Side-chain changes in a minibinder against a bacterial phasin domain-containing protein

The binder covers a largely helical surface of a bacterial phasin domain-containing protein, where phenylalanine, methionine and leucine side chains lie among a few polar ones. It is a 90-residue minibinder that meets this surface with its second and third helices and the loop between them. All structures and outcomes here are computed, so they describe the predicted quality of an interface and rest on no experiment.

Target sequence: MEIQQITKQMIGFRRMMFNNTCNAFNVIQDNSTSMMNGFLKQFPWITEDARKPLNDSMTFFKHTGNNYQKIVDEGYNYLEKMTDTK

Starting binder sequence: SKAKEILKEALKELREQKEEALRALGFDDDEVDEQMKFIDKIIDAYAKIIDSIPDNEESIEIILKFLDELEFNLNAYVLSAAIEKKKKKQ

Here is the predicted structure of the unmutated complex.
């Protein structure tokens, strides 16, 4: 097996592992959001001036993580292009 | 309580570390101030929650787990903001 073929297979494997890790983290974030909201229900005296920034940040952090995944995936596109072109 | 004071100290350190990270990534004072408006809202929300929860081990441990996740998310946010800043300089 040539070095180019081995390199291409390794890039694809790492790309798949990265995307699987990102998908797992998205599930963890969704579970954390649910857990925080359930936890805060026990303290109804905590007002909107704490609840809203937390909920907004959880949504924004999920979007930030998705954007990061997109940037890294673009890096993998570039690497795969390099292994296809001579 | 001592546990709550430890949590508030962790929040203070988290704030300082992210502010310092923004400066290390090339943000000037005005840019850091703008980014810290968002971060400080979250920090203030956590401080209010810490003041309001019962001082028992279960509640403290739940908040600790959320602070660990907050640290990770703020690192991703700061890096994403730095990348976006670099793209706008084009």
């Amino acid at each position: 097996m040539e070095i180019q073929q081995i390199t291409k297979q390794m890039i694809g494997f790492r790309r798949m592992m990265f995307n699987n890790t990102c998908n797992a983290f998205n599930v963890i974030q969704d579970n954390s959001t649910s857990m925080m909201n359930g936890f805060l229900k026990q303290f109804p005296w905590i007002t909107e001036d704490a609840r809203k920034p937390l909920n907004d940040s959880m949504t924004f952090f999920k979007h930030t993580g998705n954007n990061y995944q997109k940037i890294v995936d673009e890096g993998y596109n570039y690497l795969e292009k390099m292994t296809d072109t001579k | 309580s001592k546990a709550k004071e430890i949590l508030k100290e962790a929040l203070k350190e988290l704030r300082e570390q992210k502010e310092e990270a923004l400066r290390a990534l090339g943000f000037d004072d005005d840019e850091v101030d703008e980014q810290m408006k968002f971060i400080d809202k979250i920090i203030d929300a956590y401080a209010k929650i810490i003041d309001s929860i019962p001082d028992n081990e279960e509640s403290i441990e739940i908040i600790l787990k959320f602070l660990d996740e907050l640290e990770f998310n703020l690192n991703a946010y700061v890096l994403s903001a730095a990348i976006e800043k670099k793209k706008k300089k084009q």

Each trial changes the binder and is compared with the parent sequence, meaning the best design up to that point.

Trial 1 changes Phe38 to Lys, Glu69 to Gln and Tyr77 to Phe, and scores about level with the parent sequence, which is retained. Position 38 in helix 2 loses its packing against target Phe60 and Phe61, and position 69 in helix 3 loses its hydrogen bond to target Ser32. Gains may offset these losses: Phe77 reaches target Thr64 as well as Phe60, binder Ile42 picks up target Phe60, and binder Glu84 hydrogen-bonds to target Asn67.

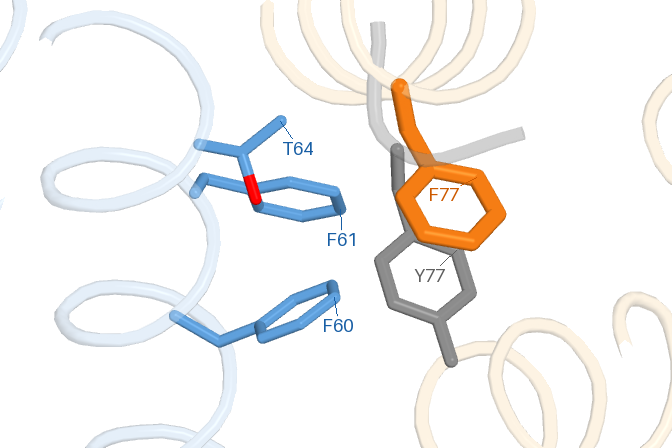
Tyr77 to Phe, with the old side chain in gray, the new one in orange, and target Phe60, Phe61 and Thr64 in blue. Here and below, any dashes link polar atoms that lie close in one sampled model; the discussion ignores those that don't recur across predictions.

In trial 2, Ile63 to Arg, Leu74 to Trp and Ser80 to Tyr, all in helix 3, together score below the parent sequence. Beforehand, Ile63 rests on target Phe39, Leu74 rests on target Phe61, and Ser80 grazes target Thr64. The variant has no reliable modelled placement, perhaps because it brings a charge to an aromatic contact and extra bulk to the other sites.

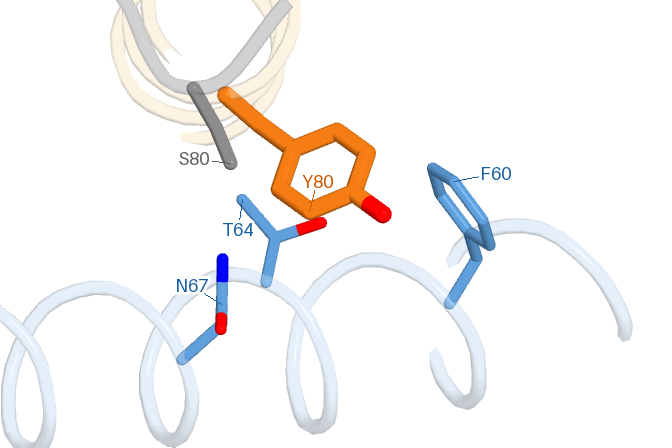
Ser80 to Tyr, laid onto the earlier design's pose, near target Phe60, Thr64 and Asn67.

Trial 3 makes one change, Ser52 to Ile, and scores below the parent sequence. The serine, at the end of helix 2, makes a backbone hydrogen bond with target Trp45 and lies against target Ile46. With isoleucine the binding mode becomes uncertain, which suggests that a larger, branched side chain fits poorly where the chains approach so closely.

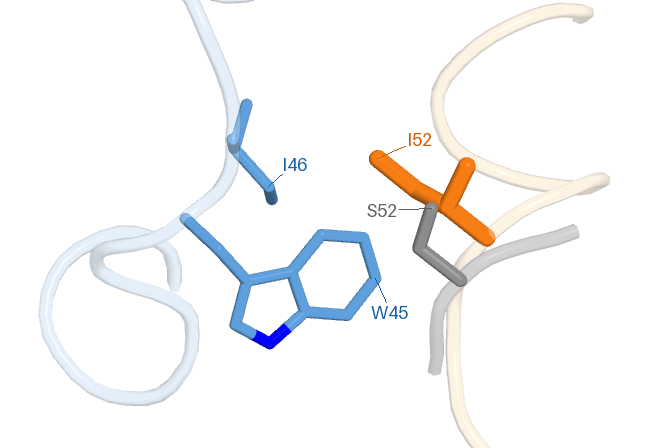
Ser52 to Ile beside target Trp45 and Ile46.

Trial 4 combines Ile62 to Met, Glu69 to Asn and Ala76 to Ile in helix 3. It scores above the parent sequence and replaces it. The longer, flexible Met62 keeps target Phe39 and adds Met35, while Asn69 hydrogen-bonds to target Gln29 in place of Ser32. Ile76 brushes target Thr64, Gly65 and Tyr68, where alanine has no consistent contact. Broader nonpolar coverage may explain the gain, though no single change can be credited.

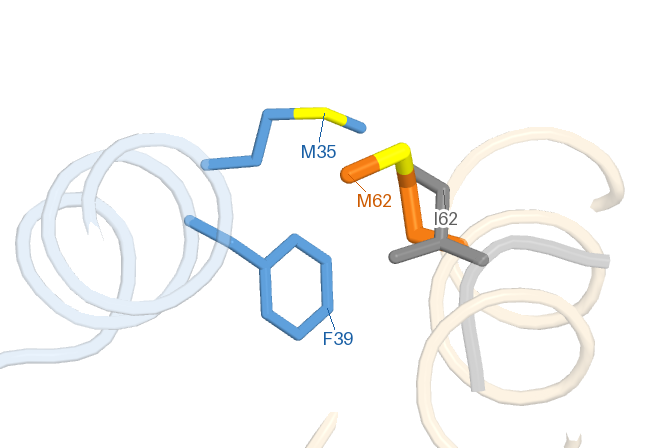
Ile62 to Met with target Met35 and Phe39.

With Tyr46 to Val and Ser52 to Tyr, trial 5 scores below the parent sequence. Binder Tyr46, in helix 2, normally lies across target Met36 and Leu54, which valine may be too short to reach. Tyrosine at 52 may also crowd the target loop at Trp45 and Ile46. The modelled complex is too uncertain to separate these possibilities.

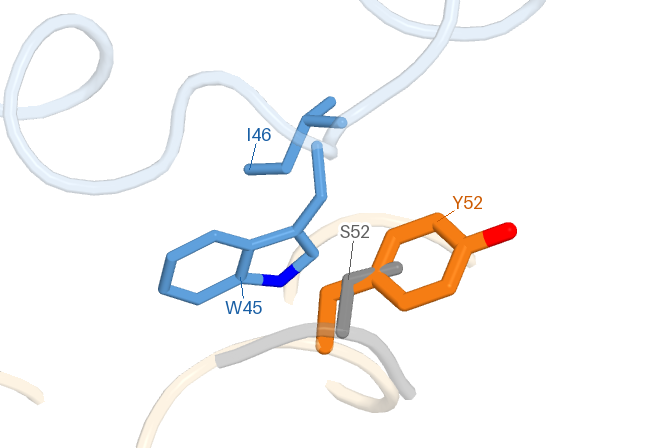
Ser52 to Tyr beside target Trp45 and Ile46.

Trial 6 changes only Ile49 to Val, scores above the parent sequence and is carried forward. This helix 2 residue keeps target Leu40 and Ile46 but gives up Ala50 and Leu54. Elsewhere, binder Asn69 gains a hydrogen bond to target Ser32. The reduced packing does not itself explain the improvement, but the helices may settle a little differently around valine.

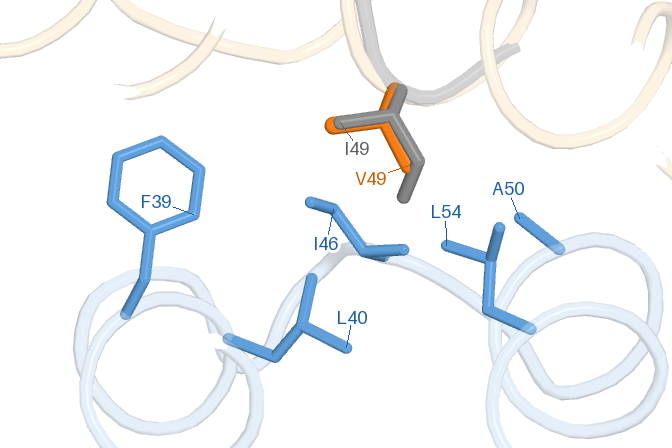
Ile49 to Val among target Leu40, Ile46, Ala50 and Leu54.

Ala45 to Val, Phe66 to Ile and Leu70 to Asp make up trial 7, which scores far below the parent sequence. The original residues all make nonpolar contacts: Ala45 with target Ala50, Pro53 and Leu54, Phe66 with target Met35, Met36 and Phe39, and Leu70 with target Phe61. No dependable pose emerges. Burying aspartate against an aromatic ring is probably costly, and the other changes may disturb the fit too.

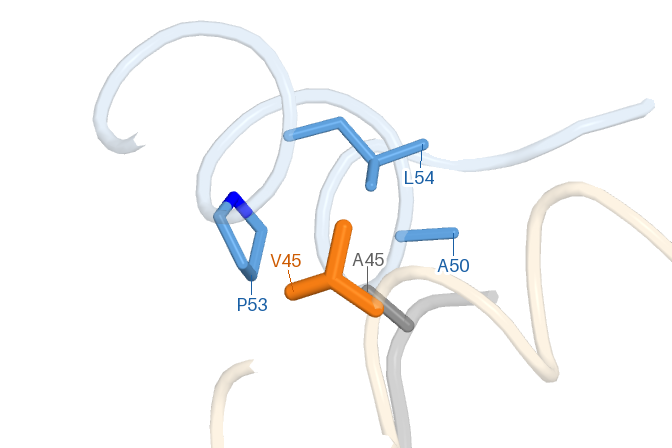
Ala45 to Val, laid onto the earlier design's pose, near target Ala50, Pro53 and Leu54.

Trial 8 introduces Val49 to Tyr, Asn73 to Met and Tyr77 to His, and the result scores far below the parent sequence. Before the changes, Val49 sits against target Leu40 and Ile46, Asn73 hydrogen-bonds to target Gln29 and touches Phe61, and Tyr77 covers target Phe60. The variant cannot be placed with confidence. Crowding at 49, loss of the amide at 73 and a smaller ring at 77 could each contribute.

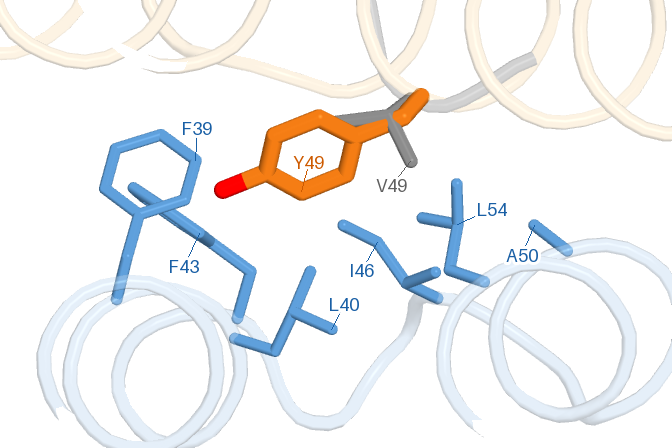
Val49 to Tyr, laid onto the earlier design's pose, among target Phe39, Leu40, Phe43 and Ile46.

In trial 9 the changes are Ser52 to Tyr, Met62 to Lys and Phe66 to Met, and the design scores far below the parent sequence. Binder Met62 and Phe66 share target Met35 and Phe39, so this nonpolar patch is offered a charge and loses an aromatic partner. No clear binding mode results, and added bulk beside target Trp45 may again play a part.

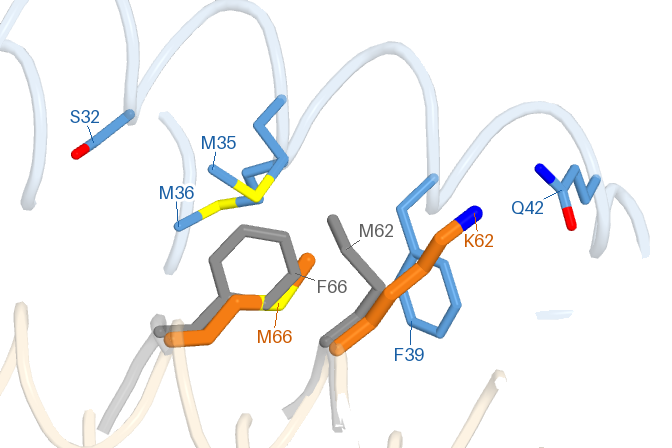
Phe66 to Met and Met62 to Lys near target Met35, Met36 and Phe39.

Trial 10 pairs Lys41 to Leu with Ser80 to Thr. It scores above the parent sequence, and both changes are kept. In helix 2, Leu41 only skims target Pro53, which the lysine packs against. In helix 3, Thr80 settles on target Thr64, where serine makes only glancing contact with Thr64 and Tyr68. Threonine's extra methyl group may improve the fit, although leucine could also help by favoring the helix.

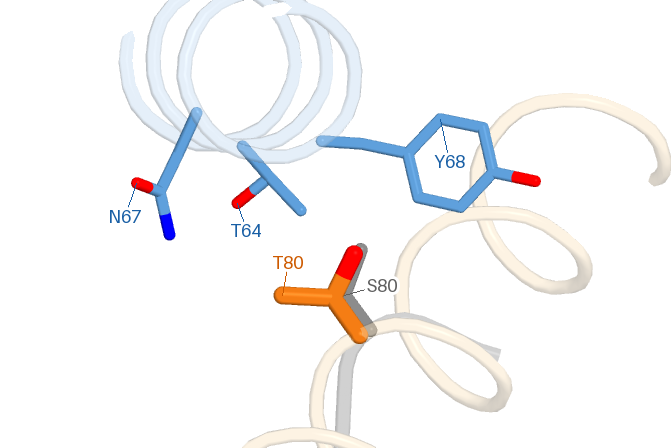
Ser80 to Thr with target Thr64, Asn67 and Tyr68.

Trial 11, carrying Val49 to Ala, Leu79 to Thr and Thr80 to Leu, scores far below the parent sequence. Its position on the target is unresolved. Alanine may leave a gap at target Leu40 and Ile46, and leucine may be too large for threonine's place against target Thr64. Binder Leu79 has no stable target contact to lose at this stage.

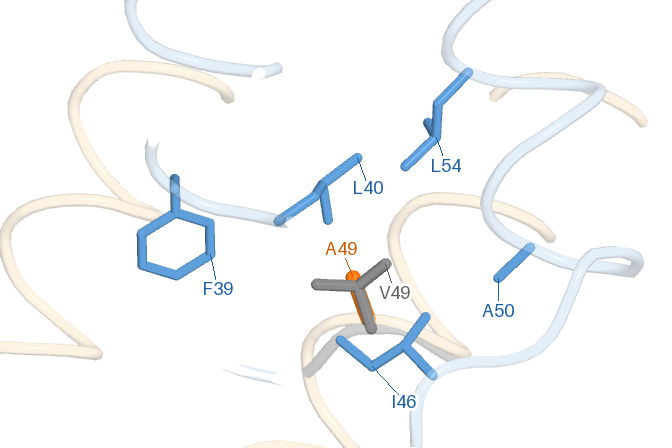
Val49 to Ala, laid onto the earlier design's pose, near target Leu40, Ile46 and Leu54.

The single change in trial 12 is Leu70 to Ala, which scores far below the parent sequence. Leu70 sits in the middle of helix 3 against target Phe61, and trimming it to a methyl group is enough to leave the complex poorly defined. Together with the aspartate variant in trial 7, this suggests that the site needs substantial nonpolar bulk.

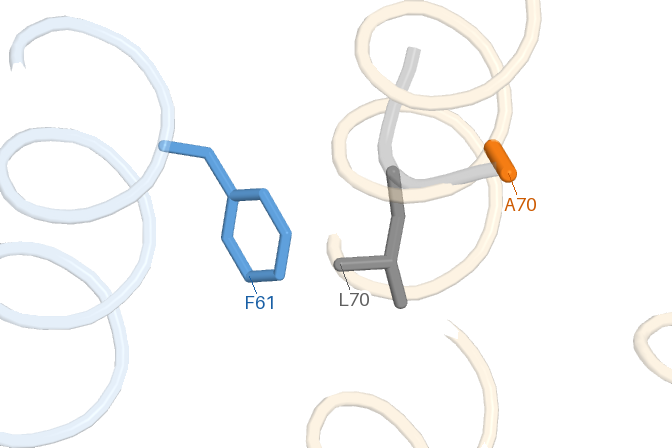
Leu70 to Ala beside target Phe61.

Trial 13 exchanges aromatic residues through Phe38 to Trp, Tyr46 to Phe and Phe66 to Tyr, and scores far below the parent sequence. Trp38 keeps target Phe60 and adds Ser57, and Phe46 retains target Met36 and Leu54. Tyr66 packs against target Ser32, Met35 and Met36 and hydrogen-bonds to their backbone, but leaves target Phe39. Binder Asn69 also loses its bond to target Gln29. These losses may matter, yet the contacts do not fully explain so large a drop.

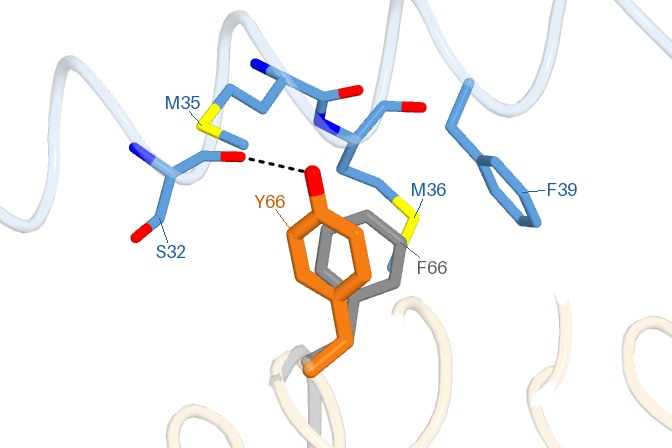
Phe66 to Tyr with target Ser32, Met35, Met36 and Phe39.

Leu41 to Phe, Tyr46 to Ala and Glu84 to Ala together put trial 14 far below the parent sequence. Leu41 and Glu84 have only marginal contact with target Pro53 and Asn67, respectively, whereas Tyr46 packs against target Met36 and Leu54. Removing that ring is a plausible cause, but the change is not tested alone and the variant gives no trustworthy pose.

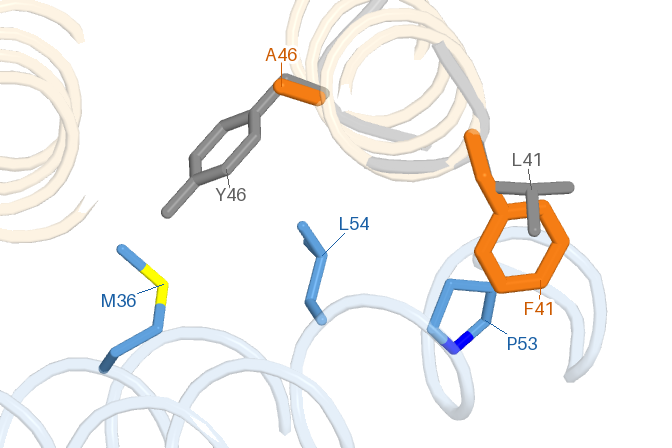
Tyr46 to Ala and Leu41 to Phe near target Met36, Pro53 and Leu54.

Trial 15 changes Ile42 to Thr, Ala45 to Gly and Phe66 to Met, scoring far below the parent sequence. Thr42 keeps target Ser57 but loses Phe61, Gly45 scarcely reaches alanine's partners, and Met66 loses target Met35. Binder Tyr46 also parts from target Met36. A new contact between binder Glu84 and target Ile71 apparently cannot make up for the thinner packing, and glycine may loosen helix 2 as well.

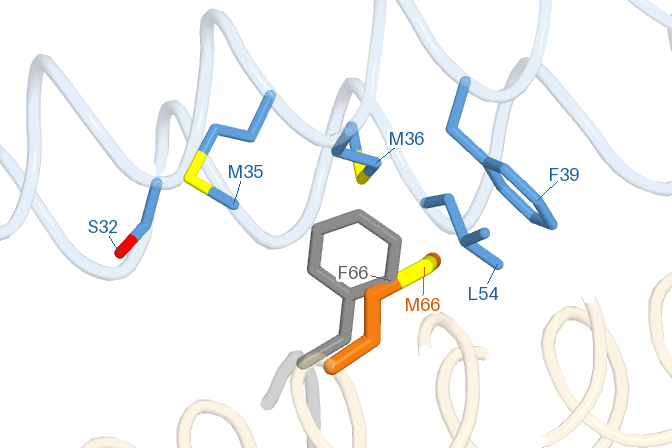
Phe66 to Met among target Met35, Met36, Phe39 and Leu54.

In trial 16, Ile42 to Met, Ile76 to Phe and Tyr77 to Ser score far below the parent sequence. The replaced Ile42 contacts target Ser57 and Phe61, Ile76 contacts target Tyr68, and Tyr77 contacts target Phe60. The new arrangement is uncertain, but serine probably leaves target Phe60 less covered, and the reshaped side chains at 42 and 76 may fit less well.

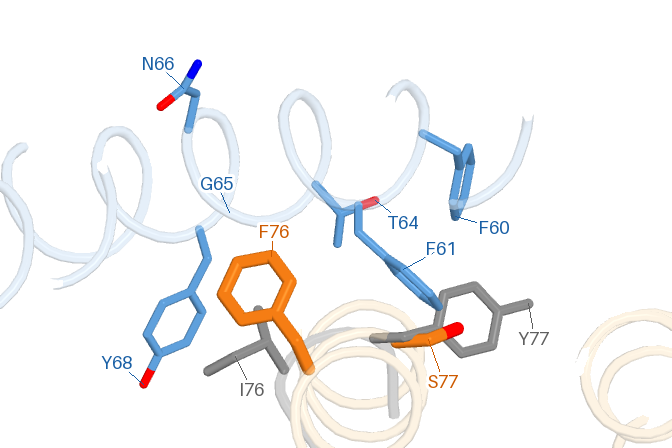
Ile76 to Phe and Tyr77 to Ser, laid onto the earlier design's pose, near target Phe60, Thr64 and Tyr68.

Trial 17 combines Val49 to Leu, Phe72 to Ile and Ala81 to Val. It scores above the parent sequence and is adopted. Leu49 packs against target Met36 and Leu54 in place of Leu40 and Ile46, Ile72 keeps target Phe25, and position 81 still has no persistent contact. Binder Ile76 gains target Phe25 and binder Tyr77 gains target Thr64, while binder Ala45 and Lys48 lose target Ala50. The benefit may lie in this redistributed packing and cannot be assigned to one change.

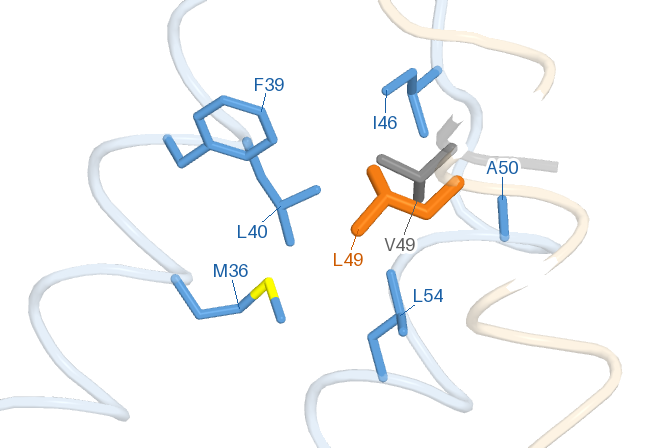
Val49 to Leu among target Met36, Leu40, Ile46 and Leu54.

The design from trial 17 is the best overall, scoring far above the start with a confidently predicted interface. It differs from the start in carrying Leu41, Leu49, Met62, Asn69, Ile72, Ile76, Thr80 and Val81.

Final binder sequence: SKAKEILKEALKELREQKEEALRALGFDDDEVDEQMKFIDLIIDAYAKLIDSIPDNEESIEMILKFLDNLEINLNIYVLTVAIEKKKKKQ

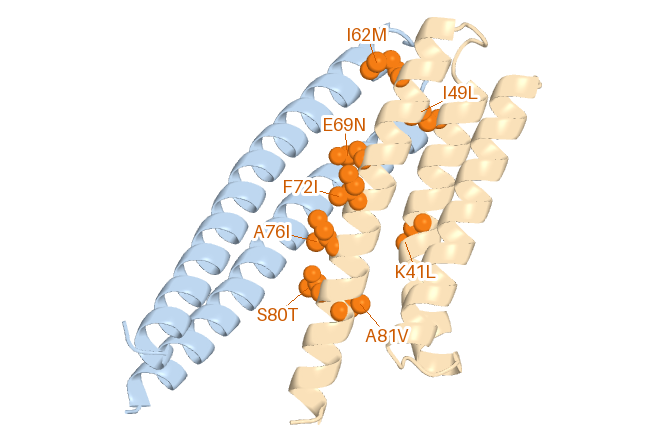
The whole final complex, with the target in pale blue, the binder in pale orange and side chains that differ from the start as orange spheres.

For this target, the predictions favor a broad nonpolar face with a few well-placed polar groups. The clearest need is for a sizeable nonpolar residue at binder position 70, where leucine joins Ile42 and Leu74 against target Phe61. Combined changes also point to Met62, Ile63 and Phe66 over the target's Met35, Met36 and Phe39 patch, Tyr46 over target Met36 and Leu54, and an aromatic ring at 77 against target Phe60. Position 49 does best with a medium aliphatic side chain such as valine or leucine, and position 52 with the small serine. In the best model, binder Asn69 and Asn73 hydrogen-bond to target Gln29, and aliphatic residues along helix 3 cover target Phe25 and Tyr68.

The predictions disfavor bulk at binder position 52 and trimming at 70. Less directly, they argue against charges at 62, 63 or 70, small residues at 46, either alanine or tyrosine at 49, and replacing Phe66.